# Side-chain changes in a minibinder against a bacterial TIR domain

The target is a bacterial Toll/interleukin-1 receptor (TIR) domain-containing protein, with the sequence: MTQAIDVFVSYSSKDEELKDELLNHLALLKRKKIISAWHSREILPGADWLGVVDEHIESAQIILLLISADFLASDYCYEVEMKRAMKLHDLKKAIVIPVILKPTDWQDSPFGKLEPLPRFAEPVILWRHRDEAFSSIANSLGELVDNLIKNYQS

The starting design is an 87-residue minibinder: MSREELKELIVELFAATYRFQQTGDPHEALYYGHRAKESLAEAFGVSKKRVVRVLKKMLREMLENNDLGSPEKRREYAEKTLRELEQ

Computed backbone of the complex, before any changes:
Amino acid sequence: MTQAIDVFVSYSSKDEELKDELLNHLALLKRKKIISAWHSREILPGADWLGVVDEHIESAQIILLLISADFLASDYCYEVEMKRAMKLHDLKKAIVIPVILKPTDWQDSPFGKLEPLPRFAEPVILWRHRDEAFSSIANSLGELVDNLIKNYQS
Amino acid sequence: MSREELKELIVELFAATYRFQQTGDPHEALYYGHRAKESLAEAFGVSKKRVVRVLKKMLREMLENNDLGSPEKRREYAEKTLRELEQ
């Protein structure tokens, strides 16, 4: 392993617990340094935070959008992070994956054309066991990352 | 955007930065930071990088002087930001 795949996680502050559950299911990929995951709550107050999120999202190879009504209602999540992610997707600079946390009318959004996770777009909170939904997402991400690594080695 | 609208946007950024310090939630500050960066760069015909540099300078000065919590000081620094970009 020479370099981790950079993953940017975009989420509403009101979905903090679900975001943490997802990250826990990605822990093995992170510990093996197969991926490096970053999200905006990692910044600290001070003078130097301006521009840090821009740097992380612009360099990300995979962008996860954690979708809920709160995500769609957040001016920051929707107008800044999601729109930037879709621009990067359209330029083929990043792979954008909607992760459907909760039931919403997400298909009317700019990312509605993308293939979401979990499979069949079943919202995470509607699965009988959320750990199975997150495990399914982690497996799909692991497969995506394996394919990316193969393409670099080809 | 008018100069007064730009000034209010910078004031909102500084106020949101203060709330970020109080709550640990950066999303409001990030939103206004993005809006300020975009609007100021367009209004003054300068790079976004230069706008960020000026805004960081103002935030640094306010933090050093413990001024960020003062509505009056936030307005003073917003005016100072505009004056630096007008040069």

The site centres on a target loop running from I43 to G51, which exposes the hydrophobic side chains of I43, L44, P45, W49 and L50 alongside the acidic D48. Nearby helices contribute S40, R41, V53, D75, Y76 and V80. The binder meets this surface mainly through its first three helices. All structures and effects on binding described here come from computational prediction rather than measurement. Each candidate is made from the running best and compared with it.

## F20E and R60W

Binder F20, in helix 1, lies against target I43, L44, P45 and W49, while R60, in helix 3, touches A47 and forms a salt bridge with D48. With glutamate at 20 and tryptophan at 60, the candidate is predicted to bind far worse and is discarded.

No reliable complex emerges. Placing a charge in a hydrophobic patch and removing a salt bridge could each be costly, and their effects cannot be separated here.

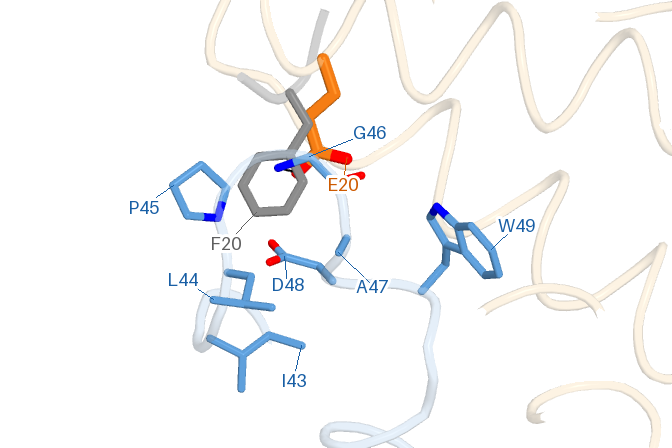
F20E beside target residues I43 to W49, with the old side chain in gray, the new one in orange and the target's residues in blue. Here and below, any dashes link polar atoms that lie close in one sampled model; some don't hold up in repeat predictions, and the text doesn't count them.

## L63I

Binder L63, in helix 3, rests on target G46 and A47. Its isomer isoleucine performs about equally in silico and is not adopted.

I63 touches only G46, and the salt bridge between binder D25 and target R41 also disappears. This edge of the interface seems to tolerate a modest difference in hydrophobic shape.

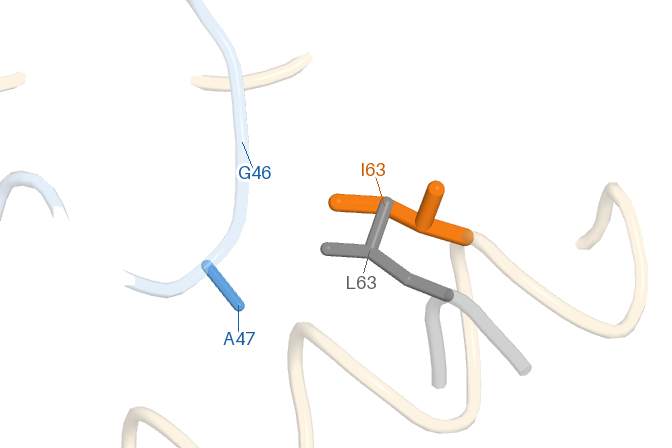
L63I with target G46 and A47.

## T17M

Binder T17, in helix 1, sits against target W49. Methionine here makes a poorer predicted binder, so threonine stays.

The candidate cannot be placed on the target with confidence. The longer side chain may crowd a space that suits a compact residue.

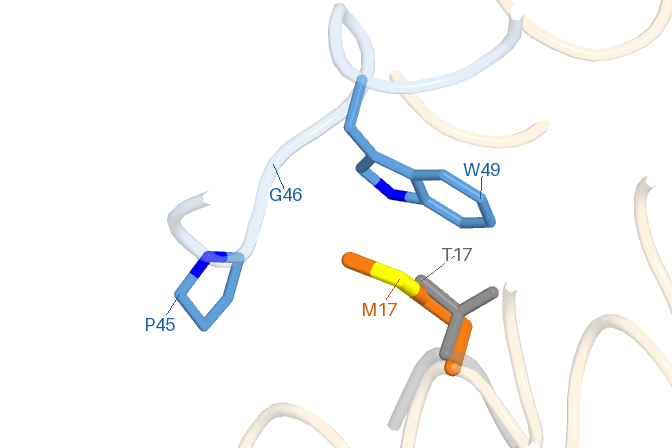
T17M with target P45, G46 and W49.

## G33E and V52I

Binder G33, in helix 2, only grazes target L50, which V52 contacts from helix 3. Changed to glutamate and isoleucine respectively, they give a candidate that outperforms the starting design by a wide margin in silico and becomes the running best.

E33 lies along target W49 and L50 and hydrogen-bonds to the backbone of G51, while I52 keeps the contact with L50. Glutamate plausibly fills space that glycine left empty, with its carbon chain against the hydrophobic residues and its carboxylate on the backbone. It also favors a helix more than glycine does, although I52 may share the credit.

The gain comes despite E33 approaching the like-charged target D54. Binder L13 also leaves W49, and K56 loses its contact with D48 and its hydrogen bond to the L50 backbone.

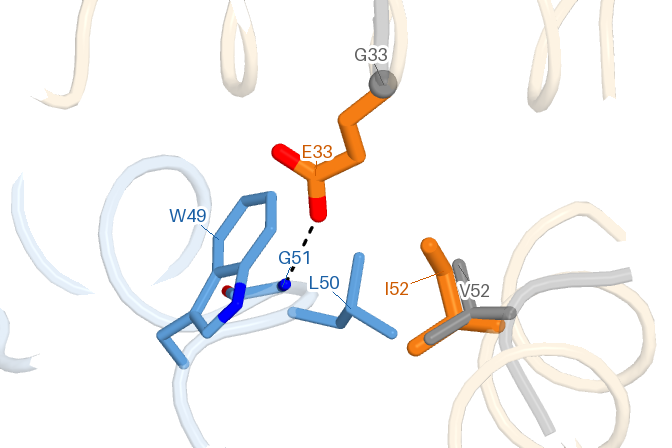
G33E and V52I with target W49, L50 and G51.

## F20L and E33V

Binder F20 covers target I43, L44, P45 and W49, and E33 touches W49 and L50 while bonding to G51. The candidate with leucine and valine at these positions is a much poorer predicted binder and is dropped.

L20 reaches only W49. V33 retains the contacts with W49 and L50, but its side chain cannot form a hydrogen bond. Nearby, binder Q21 leaves target P45, P26 shifts from R41 to S40, and H27 picks up S12. Hydrophobicity alone appears insufficient, with the lost aromatic surface, the lost bond or both the likely cause.

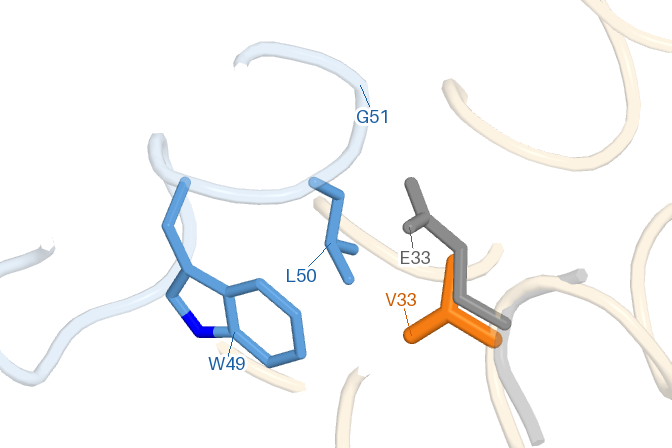
E33V with target W49, L50 and G51.

## F44Y

Binder F44, in helix 2, has no persistent contact with the target. Tyrosine leaves predicted binding essentially unchanged and is not carried forward.

Y44 is likewise out of contact, so its added hydroxyl has no evident partner on the target.

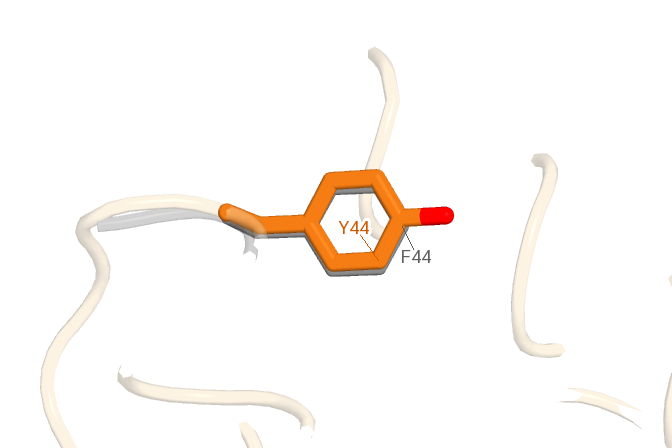
F44Y, with no target residue close enough to draw.

## K37L

Binder K37, in helix 2, forms a salt bridge with target D54. The leucine candidate is predicted to bind better and becomes the running best, carrying E33 and I52 with it.

L37 makes no steady contact with the target. However, binder E33 is no longer close to D54, and K56 regains its contact with D48, while Q21 loses P45. One reading is that the salt bridge held D54 near E33, so that removing it eases repulsion between the carboxylates. An exposed salt bridge may be worth less than the arrangement it imposes on its neighbours.

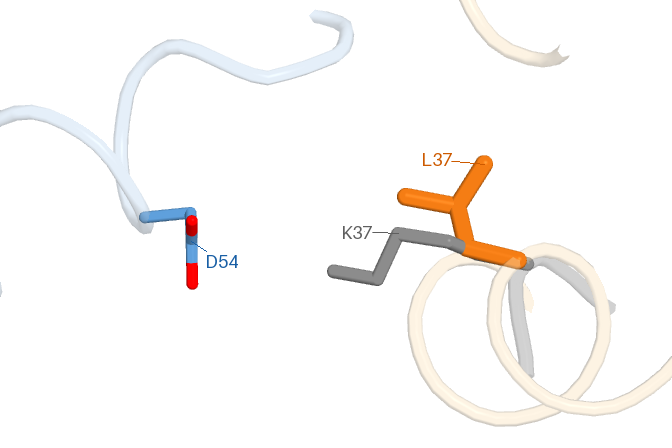
K37L with target D54.

## S39A and D67E

Neither binder S39, in helix 2, nor D67, in a loop, consistently touches the target. With alanine and glutamate in their places, the candidate is about level with the running best in silico and is set aside.

Both new residues remain outside the interface, which probably explains the lack of effect.

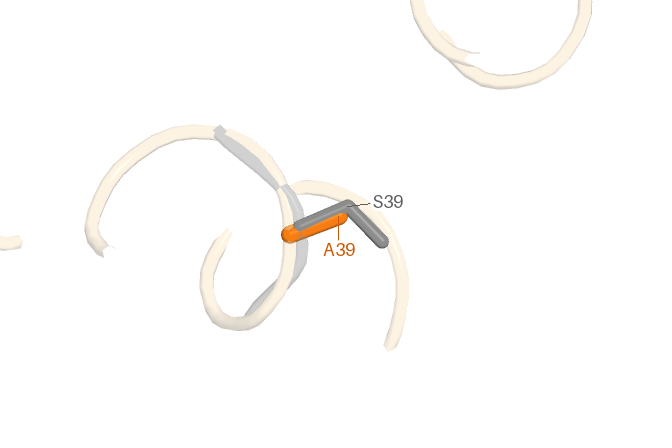
S39A, with no target residue close enough to draw.

## V51A

Binder V51 adjoins I52 in helix 3 but has no stable target contact of its own. Shortening it to alanine makes no appreciable difference to predicted binding, and valine is retained.

A51 also stays clear of the target. Binder L13 regains its contact with target W49, without evident benefit.

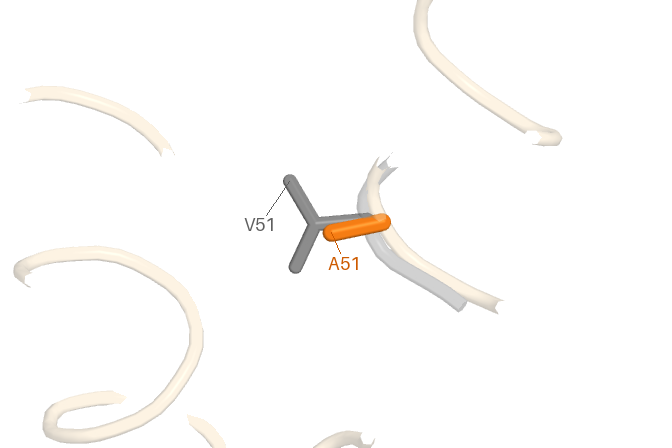
V51A, with no target residue close enough to draw.

## H27I

Binder H27, in helix 2, hydrogen-bonds to target S40 and leans against Y76. The isoleucine candidate underperforms severely in silico and is rejected.

Its placement on the target is uncertain. Histidine combines a flat ring with polar nitrogens, and the branched, nonpolar isoleucine offers neither, which may leave it poorly matched to S40 and Y76.

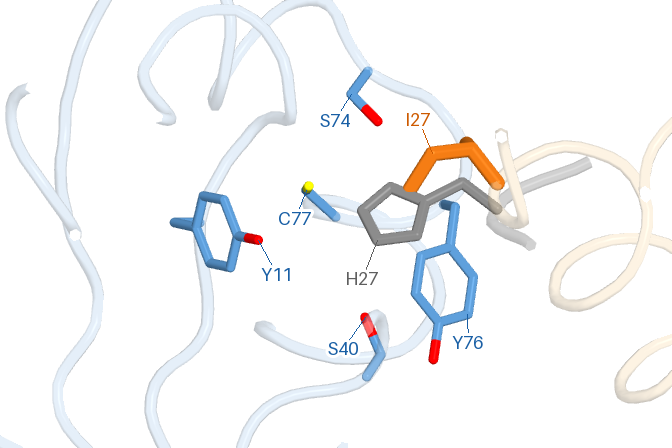
H27I laid onto the earlier design's pose, with target Y11, S40, S74, Y76 and C77.

## L37K and K80M

Binder L37 and K80, the latter in helix 4, both lack lasting target contacts. Restoring lysine at 37 and introducing methionine at 80 gives a poorer predicted binder, so neither change is kept.

The salt bridge with target D54 returns, and so does the close approach of binder E33 to D54. Binder Q21 and D25 gain contacts with P45 and R41, while L59 and L63 lose theirs with A47 and G46. This fits the proposed repulsion, although M80, which stays off the target, could contribute indirectly.

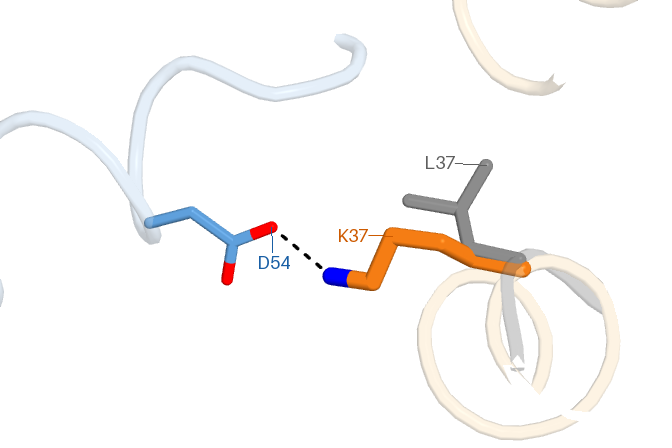
L37K with target D54.

## E33M and K56L

Binder E33 touches target W49 and L50 and bonds to the G51 backbone, while K56, in helix 3, lies against D48 and L50. Substituting methionine and leucine respectively produces a candidate that is predicted to bind much worse and goes no further.

Both new side chains touch the same residues as before, except that the bond to G51 is gone. Binder L59 and L63 also lose A47 and G46. As with V33, a nonpolar residue at 33 accompanies a large decline, suggesting that the hydrogen bond matters. Neither candidate isolates it, and here the loss of a positive charge beside D48 may also count.

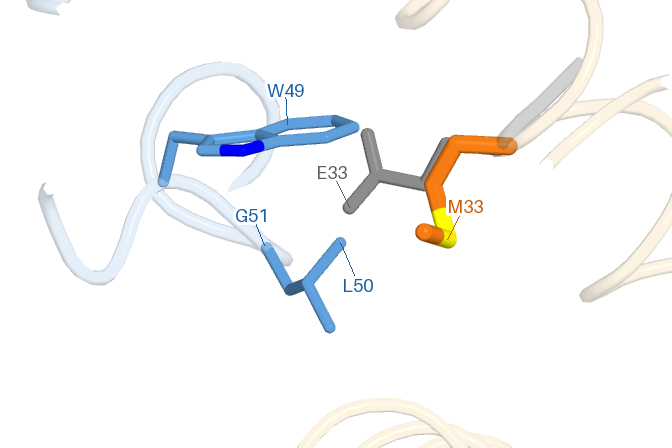
E33M with target W49, L50 and G51.

## P26L and L55I

Binder P26, at the start of helix 2, contacts target R41 and I43, whereas L55, in helix 3, only brushes L50. With leucine at 26 and isoleucine at 55, the candidate underperforms heavily in silico and is discarded.

L26 touches S40 and I43, I55 settles against L50, and binder L13 regains W49. Meanwhile, binder D25 loses its salt bridge with R41, L30 loses I43 and L59 loses A47. Proline may help set the geometry of this helix end, though the change at 55 could also be responsible.

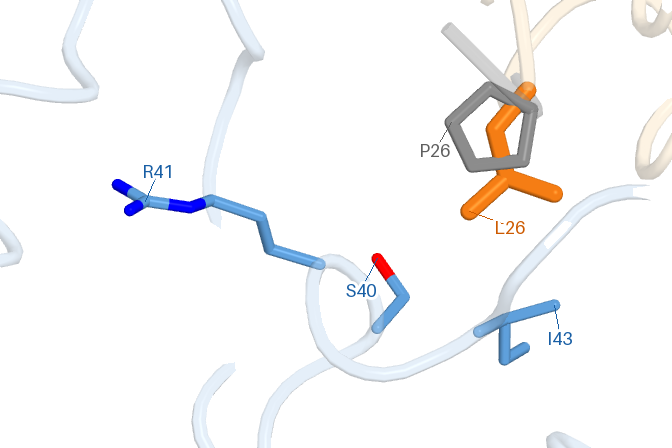
P26L with target S40, R41 and I43.

## L30Y and Y31R

In helix 2, binder L30 nestles among target I43, W49, V53 and Y76, and Y31 lies against D75 and Y76. Tyrosine at 30 with arginine at 31 makes a far poorer predicted binder, and both original residues stay.

The prediction gives no dependable binding arrangement. Tyrosine may be too bulky for the hollow that leucine fills, and arginine, although complementary in charge to D75, removes an aromatic partner for Y76. Either could account for the result.

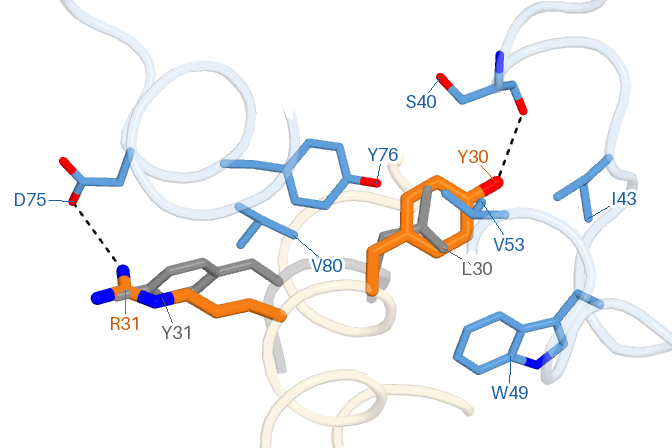
L30Y and Y31R with target S40, I43, W49, V53, D75, Y76 and V80.

## H27L and L55H

Binder H27 engages target S40 and Y76, and L55 makes only glancing contact with L50. The candidate carrying leucine at 27 and histidine at 55 is predicted to bind far worse and is not retained.

L27 still touches Y76 but loses the hydrogen bond to S40, and H55 remains marginal. Binder K56 and L59 lose contact with D48 and L50 respectively. Given the result for H27I, position 27 is the likelier cause, though H55 cannot be excluded.

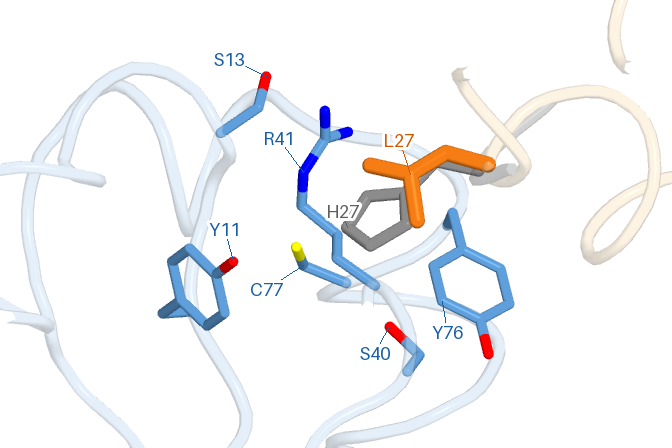
H27L with target Y11, S13, S40, R41, Y76 and C77.

## H27Y

Binder H27, with its bond to target S40 and its contact with Y76, now changes to tyrosine. This candidate underperforms the running best by a large margin in silico, so histidine remains.

No trustworthy complex is obtained. Tyrosine is aromatic and can form hydrogen bonds, but it is larger and carries its polar group farther out. Together with the isoleucine and leucine results, this suggests that the site depends on histidine's particular size and bonding geometry.

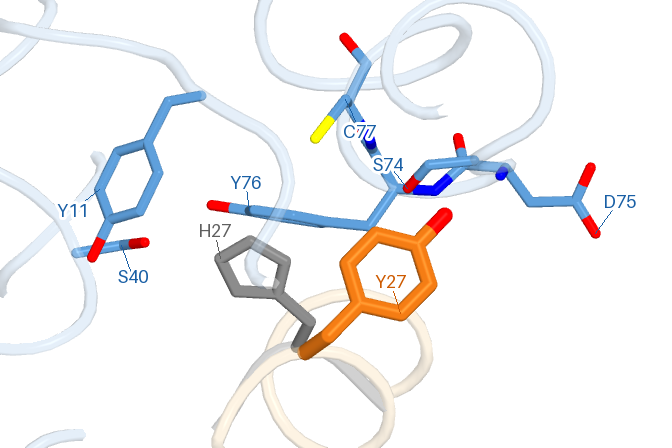
H27Y laid onto the earlier design's pose, with target Y11, S40, S74, D75, Y76 and C77.

## The final design and what the target favors

The best design overall carries G33E, K37L and V52I. It is predicted to bind far better than the starting design, with a confidently modelled interface.

Its sequence is: MSREELKELIVELFAATYRFQQTGDPHEALYYEHRALESLAEAFGVSKKRVIRVLKKMLREMLENNDLGSPEKRREYAEKTLRELEQ

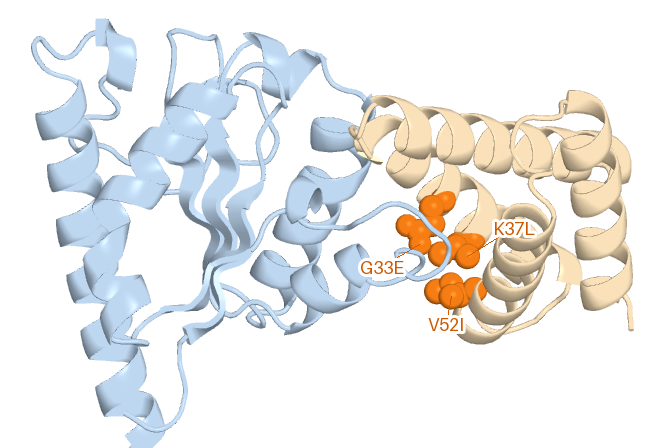
The whole final complex, with the target in pale blue, the binder in pale orange and the side chains that differ from the start as orange spheres.

The predictions favor a closely fitted, largely hydrophobic surface around target I43, W49 and L50. The binder supplies it with a compact T17, an aromatic F20, an aliphatic L30 and I52, with P26 and Y31 on the side toward R41 and Y76. Helix 3 follows the target loop through K56, L59, R60 and L63, placing positive charge beside D48. Apart from T17 and L63, the evidence for these residues comes from paired changes or contacts alone.

Within this surface, the predictions favor well-placed polar groups. Histidine at 27, bonded to target S40 and resting on Y76, is the best-supported preference. Glutamate at 33 appears to suit its position by lying along W49 and L50 while reaching the G51 backbone. With E33 present, leucine is favored over lysine at 37, even at the cost of a salt bridge to D54.

The predictions argue against lengthening residue 17 and against replacing H27 with an aliphatic or larger aromatic residue. With less certainty, they disfavor a charged or smaller residue at 20, a bulkier one at 30, loss of proline at 26 and a purely nonpolar side chain at 33. Conservative changes at binder positions 39, 44, 51, 63 and 67 appear tolerated but offer no predicted gain.